The site on this target, a DUF192 domain-containing protein from unclassified Halobacteriales, posed a problem of mixed chemistry. Its loops presented hydrophobic and aromatic side chains, while a helix and several strands placed arginines and histidines among them. A binder had to cover the nonpolar surface without leaving the polar groups buried and unpaired.

Target sequence: MEIVHQESGEPLATTVEIADTRLARARGLMFRQSIPDDDALVLSYDGQSTRRLHMLFVPFDIDAIWLADGVVQATKRLPAWIGHGRAVADTVVELPVGAADGVEPGDHVRLAQTGQSRSSHVQ

Starting nanobody (VHH): EVQLVESGGGLVQPGGSLRLSCAASGRTFSLFAMAWFRQAPGQEREFVAGILVGDGGTLYADSVRGRFTNSRDNSKNTLYLQMNSLRAEDTAVYYCAALDWDFEYPDNLLAIFAYWGQGTLVTVSS

A model of the two together, with the target as the first chain:
Amino acid sequence: MEIVHQESGEPLATTVEIADTRLARARGLMFRQSIPDDDALVLSYDGQSTRRLHMLFVPFDIDAIWLADGVVQATKRLPAWIGHGRAVADTVVELPVGAADGVEPGDHVRLAQTGQSRSSHVQ
Amino acid sequence: EVQLVESGGGLVQPGGSLRLSCAASGRTFSLFAMAWFRQAPGQEREFVAGILVGDGGTLYADSVRGRFTNSRDNSKNTLYLQMNSLRAEDTAVYYCAALDWDFEYPDNLLAIFAYWGQGTLVTVSS
Repeated sequence: MEIVHQESGEPLATTVEIADTRLARARGLMFRQSIPDDDALVLSYDGQSTRRLHMLFVPFDIDAIWLADGVVQATKRLPAWIGHGRAVADTVVELPVGAADGVEPGDHVRLAQTGQSRSSHVQ
Repeated sequence: EVQLVESGGGLVQPGGSLRLSCAASGRTFSLFAMAWFRQAPGQEREFVAGILVGDGGTLYADSVRGRFTNSRDNSKNTLYLQMNSLRAEDTAVYYCAALDWDFEYPDNLLAIFAYWGQGTLVTVSS
């Protein structure tokens, strides 16, 4: 599974972790030492509402993308420990710093299966 | 509500060891994380170590990694900080803090923690 920025055709991440329970979303990236260059953590919610991110116990910077129905609502670079942000979203994508370069509000971002004829790095 | 009570502070020589305890009581089922902070005179309160209540994941400040061990008693809602190889710069009031599941996101790291103990003094001195 990968995350694709449709306007550029570029993958934002090729290894995707889904957090779709309240516990997993609350944990987020907390207590990890780093996030690998091709990884994403996807916070998946039921419905759209204001989704707040914090960087408490996250000792590295990240790029974050808020999505509503696959449409980018906001992007923000969040500094370690003190970063925070929010937007109305049903999905939040947390990425290594730099991965969201070139992604703008109004762009389209989707999750895609990588098991067909593409080179697979998801496993 | 949750109440936090620290204990175990005291005077210790450089190179010595000390174990701090933080007992949590009240509505502890709502807790998400617990942490140790410390404050030396004239300094801002700084993060020392944290632990996730559910799965026990731990994080340490760089200044204490390898010397301090954060742990939780599996049945008592008690957070421990084992401090080894103590140095003069570890002298501070140590505070236990806790964060529950529905925390707000203020602009201030310390304000995120809803519950704080009163602190326990650790003095590292010859």

All structures and outcomes were computed, and none was measured experimentally. Each design was compared with the parent sequence, meaning the best one up to that point. Numbering runs sequentially along each chain and follows no antibody scheme.

## Design 1

Ala33Leu + Gly57Ser altered CDR1 and CDR2 of the starting nanobody, which had no reliable pose and thus no assignable contacts. The pair gave a predicted gain and became the parent sequence. Leu33 packed against target Phe31 and Phe57, while Ser57 only grazed target Arg27 and Phe31. The larger aliphatic side chain plausibly supplied a hydrophobic anchor, although the mutations were not separated.

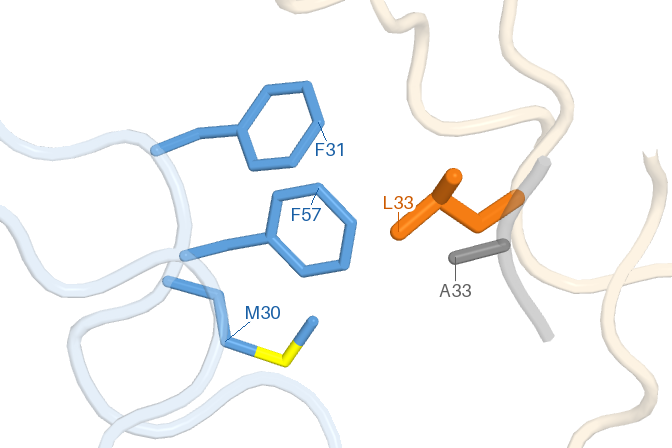
Ala33Leu is shown with target Met30, Phe31 and Phe57, with the old side chain in gray, the new one in orange and target residues in blue. Each close-up shows one of several predicted models, with close polar atoms joined by dashes; the text goes by what most predictions agree on, which may be fewer bonds.

## Design 2

Gly50Arg + Tyr105Asp replaced a CDR2 glycine at the edge of target Phe31 and a CDR3 tyrosine lying against target His54. A large predicted loss followed, and no dependable pose remained. Placing a long, charged side chain near an aromatic ring, or removing the tyrosine's packing, could each have been responsible.

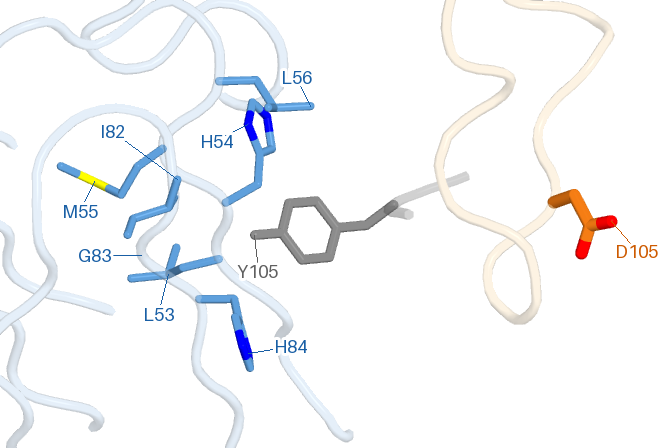
Tyr105Asp is overlaid on the earlier pose, near target His54, Leu56 and His84.

## Design 3

Leu33Ala + Gly50Tyr + Ile51Leu changed the leucine contacting target Phe31 and Phe57 and two CDR2 residues that brushed target Phe31. The predicted loss was large, and the binder could not be placed with confidence. Alanine probably gave up the hydrophobic anchor, and tyrosine may not have fitted the space left by glycine.

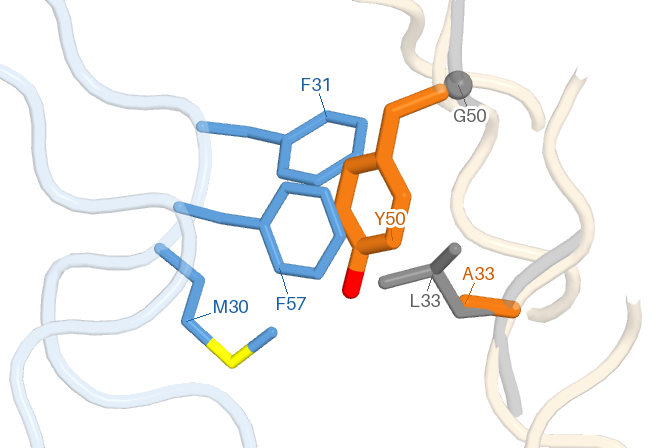
Gly50Tyr and Leu33Ala are overlaid on the earlier pose, beside target Met30, Phe31 and Phe57.

## Design 4

Phe32Met + Phe113Leu exchanged two rings: Phe32 in CDR1 rested on target Leu23, Arg27 and Met30, and Phe113 in CDR3 on target Phe57. The result was a large predicted loss, with no reliable pose. Both replacements were hydrophobic, so shape may have mattered, perhaps in the aromatic pairing with target Phe57.

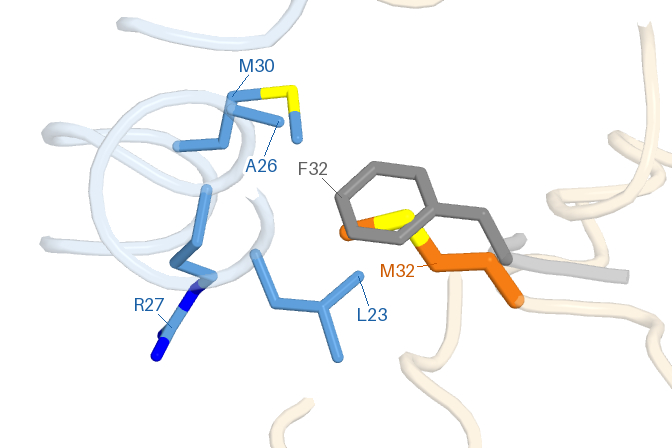
Phe32Met is shown with target Leu23, Ala26, Arg27 and Met30.

## Design 5

Phe32Lys + Gly50Leu + Thr58Gln altered the same CDR1 ring and two CDR2 residues in marginal contact with target Phe31. This produced a large predicted loss and left the binding mode undefined. Lysine would have brought positive charge near target Arg27, and leucine may have crowded position 50.

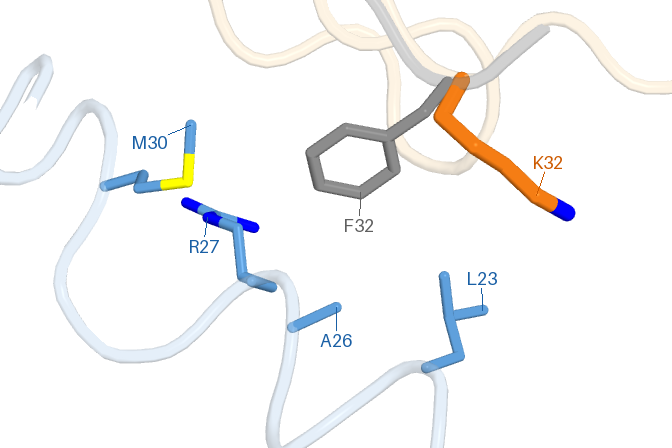
Phe32Lys is overlaid on the earlier pose, near target Leu23, Arg27 and Met30.

## Design 6

Phe32Pro + Asp102Leu + Ile112Ala replaced Phe32, a CDR3 aspartate salt-bridged to target Arg22, and a CDR3 isoleucine packed on target Leu56. The prediction was essentially unchanged, and the parent sequence was kept. Pro32 and Ala112 made no persistent contact, and Leu102 only skimmed target Met30. The contacts did not explain this tolerance, but it suggested that losing the Phe32 ring was not enough to account for designs 4 and 5.

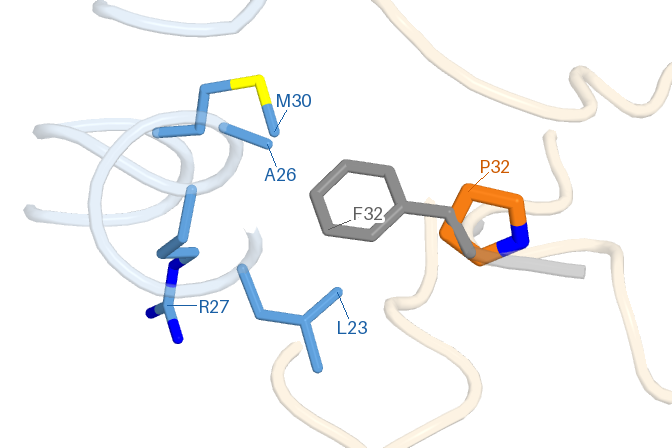
Phe32Pro is shown with target Leu23, Ala26, Arg27 and Met30.

## Design 7

Leu52Phe + Pro106Ser + Ile112Tyr changed a CDR2 leucine lying on target Arg27 and Phe31, a CDR3 proline without lasting contact, and the isoleucine on target Leu56. A predicted gain made this the new parent sequence. Phe52 reached target Leu23 and Met30 as well as Arg27 and Phe31, Tyr112 retained target Leu56, and Ser106 lightly touched target Ile82 and His84.

The pose also shifted. Binder Phe32 moved from target Leu23 and Arg27 to His54, and binder Leu33 traded target Phe31 for Met30 and Leu56. Broader coverage by Phe52 may have helped, but no single mutation could be credited.

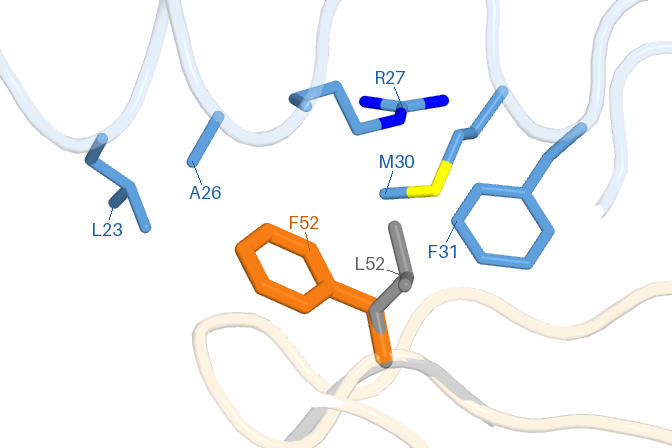
Leu52Phe is shown with target Leu23, Arg27, Met30 and Phe31, with the old binder overlaid on the new pose.

## Design 8

Leu33Ile + Asn108Phe altered the leucine now set against target Met30, Leu56 and Phe57, and a CDR3 asparagine that grazed target Ile82. The pair led to a predicted loss. Ile33 kept target Leu56 and Phe57 but not Met30, and Phe108 found no steady partner. Branching nearer the backbone may have shortened the reach of residue 33.

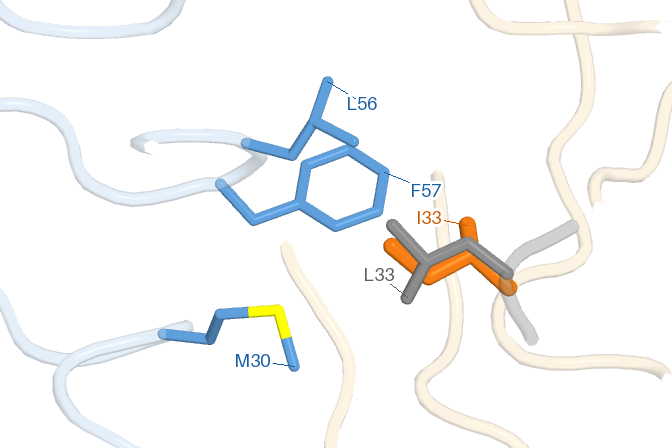
Leu33Ile is shown with target Met30, Leu56 and Phe57.

## Design 9

Ser57Gly restored the original CDR2 residue in place of a serine that by then packed on target Phe31. The reversion yielded a predicted gain and was carried forward. Gly57 made only slight contact with target Phe31, and binder Tyr105 lost its packing on target Leu53, so the contacts did not explain the gain. Glycine may have suited the loop's backbone better, which would also point to Leu33 as the useful mutation in design 1.

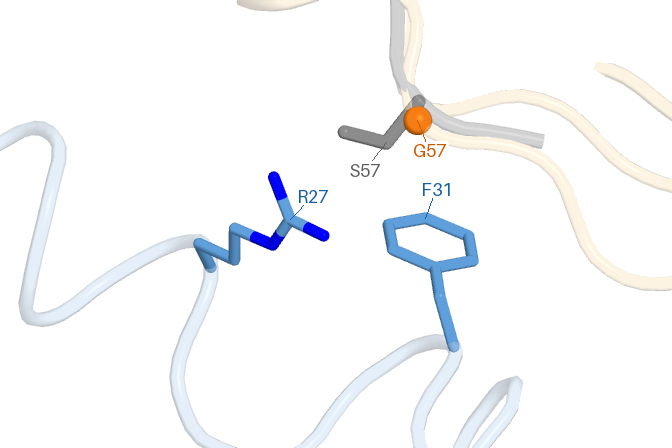
Ser57Gly is shown with target Arg27 and Phe31.

## Design 10

Leu33Phe + Tyr112Leu + Phe113Gly replaced three residues on one hydrophobic patch, where Leu33 met target Met30, Leu56 and Phe57, Tyr112 met Leu56, and Phe113 met Phe57. The combination caused a large predicted loss, and no credible pose emerged. Removing both CDR3 rings probably uncovered the patch in a way that a larger residue 33 could not offset.

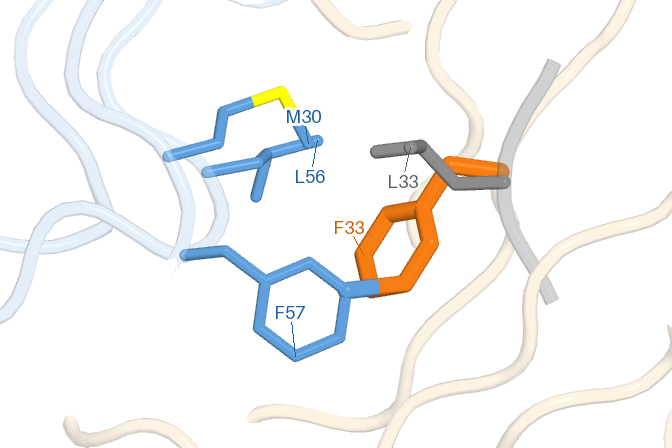
Leu33Phe is shown with target Met30, Leu56 and Phe57.

## Design 11

Leu33Phe + Phe52Ile changed the same leucine and the ring spanning target Leu23, Arg27, Met30 and Phe31. Here the predicted loss was large. Phe33 contacted target Met30, Phe31 and Phe57 but not Leu56, and Ile52 no longer reached target Leu23. Binder Phe47 and Leu59 left target Trp81, and binder Phe32 left target His54. New contacts elsewhere, including binder Trp101 with target Arg22, evidently did not compensate for what looked like a poorer seating.

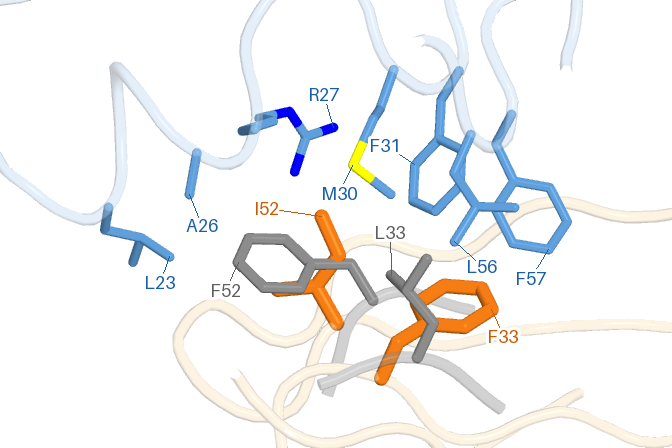
Phe52Ile and Leu33Phe are shown with target Leu23, Arg27, Met30, Phe31, Leu56 and Phe57.

## Design 12

Tyr105Trp enlarged the CDR3 ring that packed on target Arg52, His54 and His84. On its own, it brought a predicted loss. Trp105 kept target Arg52 and His84 and added Gly85 and Arg86, but lost His54. The bulkier indole apparently could not occupy the tyrosine's place by the two histidines.

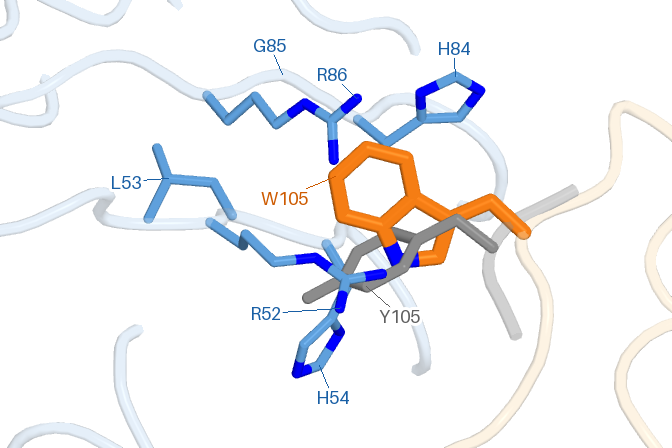
Tyr105Trp is shown with target Arg52, His54, His84, Gly85 and Arg86.

## Design 13

Phe52Val + Leu59Gln + Tyr112Val replaced Phe52 at the target helix, a CDR2 leucine on target Phe31, Phe57 and Trp81, and the tyrosine on target Leu56. These mutations gave a large predicted loss. Val52 retained only target Phe31, Val112 scarcely reached target Leu56, and binder Leu33 lost target Met30 and Leu56. Gln59 kept target Phe31 and hydrogen-bonded to target Gln33, but this bond and new packing by binder Phe32 and Trp101 probably could not repay the lost nonpolar contact.

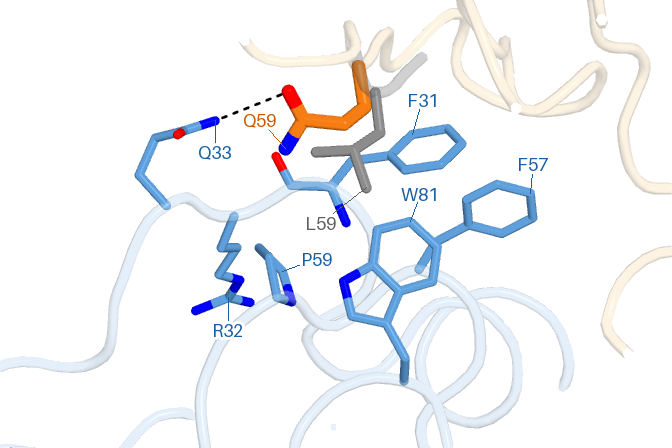
Leu59Gln is shown with target Phe31, Gln33, Phe57 and Trp81.

## Design 14

Tyr105Thr + Ser106Arg altered the tyrosine on target Arg52, His54 and His84 and the serine bordering target Ile82 and His84. The outcome was a large predicted loss. Thr105 touched only target His84, and Arg106 remained as peripheral as serine had been. Threonine was probably too short to replace the ring, and arginine added charge near a basic surface.

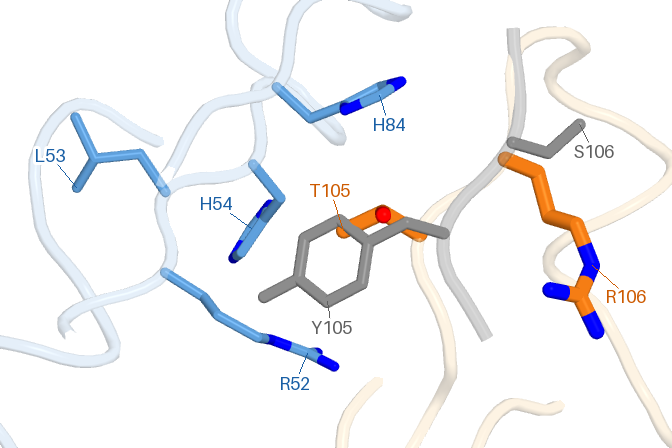
Tyr105Thr and Ser106Arg are shown with target Arg52, His54 and His84.

## Design 15

Gly50Arg + Asp55Met replaced the glycine, now just touching target Phe57, and a CDR2 aspartate salt-bridged to target Arg27. A large predicted loss resulted, with no trustworthy pose. Methionine could not form the ion pair, but every design with a side chain at position 50 had lost its pose, so crowding there was also plausible.

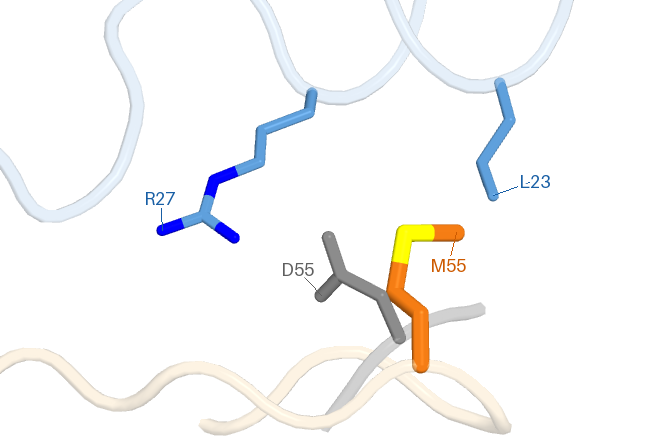
Asp55Met is overlaid on the earlier pose, near target Leu23 and Arg27.

## Design 16

Phe52Met + Gly54Ala changed the ring on target Leu23, Arg27, Met30 and Phe31, and a CDR2 glycine that grazed target Leu23. The pair delivered a predicted gain and was retained. Met52 exchanged target Leu23 for Ala26 and kept the other partners, while Ala54 stayed marginal to target Leu23. Flexible methionine may have followed the helix surface more closely, or alanine may have steadied the loop.

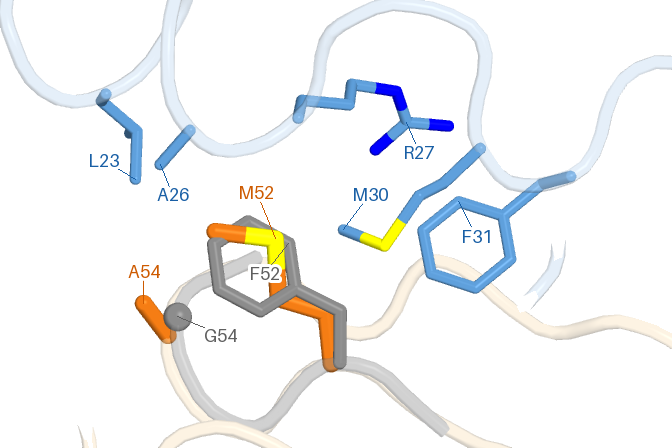
Phe52Met and Gly54Ala are shown with target Leu23, Ala26, Arg27, Met30 and Phe31.

## Requirements of the site

Design 16 was the best overall, with a confidently modelled interface and a large predicted gain over the start. It carried Ala33Leu + Leu52Met + Gly54Ala + Pro106Ser + Ile112Tyr.

Final sequence: EVQLVESGGGLVQPGGSLRLSCAASGRTFSLFLMAWFRQAPGQEREFVAGIMVADGGTLYADSVRGRFTNSRDNSKNTLYLQMNSLRAEDTAVYYCAALDWDFEYSDNLLAYFAYWGQGTLVTVSS

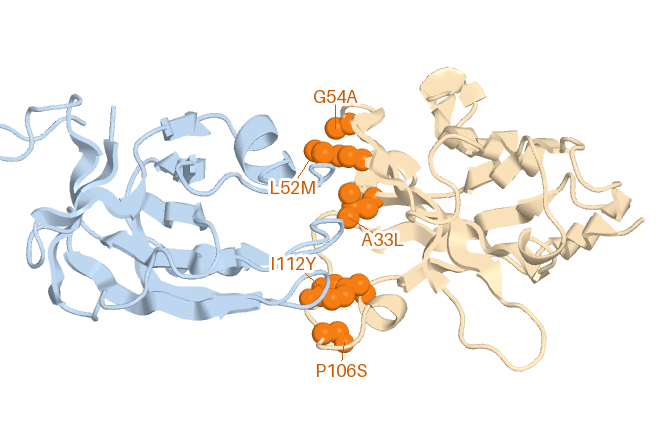
The final complex is shown with the target in pale blue, the binder in pale orange and the side chains that differ from the start as orange spheres.

The predictions favored close-fitting hydrophobic coverage of the target's loops. Binder Leu33 lay on target Met30, Leu56 and Phe57, flanked by Phe103 and Tyr112 on Leu56 and Phe113 on Phe57. Binder Leu59 and framework Phe47 bridged target Phe57 and Trp81, with Leu109 also on Trp81. Where the target helix met Met30 and Phe31, binder position 52 did best with a far-reaching nonpolar side chain, methionine or phenylalanine. The target's histidines favored tyrosine at binder position 105 over tryptophan, and glycine was preferred to serine at 57.

Polar contacts completed the modelled interface: binder Asp55 with target Arg27, Asp107 with target His84, and framework Arg65 with target Gln33. Only the first was mutated, and never alone.

The predictions argued against bulky residues at binder position 50, beta-branched ones at 33 or 52, alanine or phenylalanine at 33, glutamine at 59, and removal of the rings at 105 or 113. These warnings came from combined mutations, so they were less certain than the preferences for Gly57 and for tyrosine over tryptophan at 105, which were tested singly.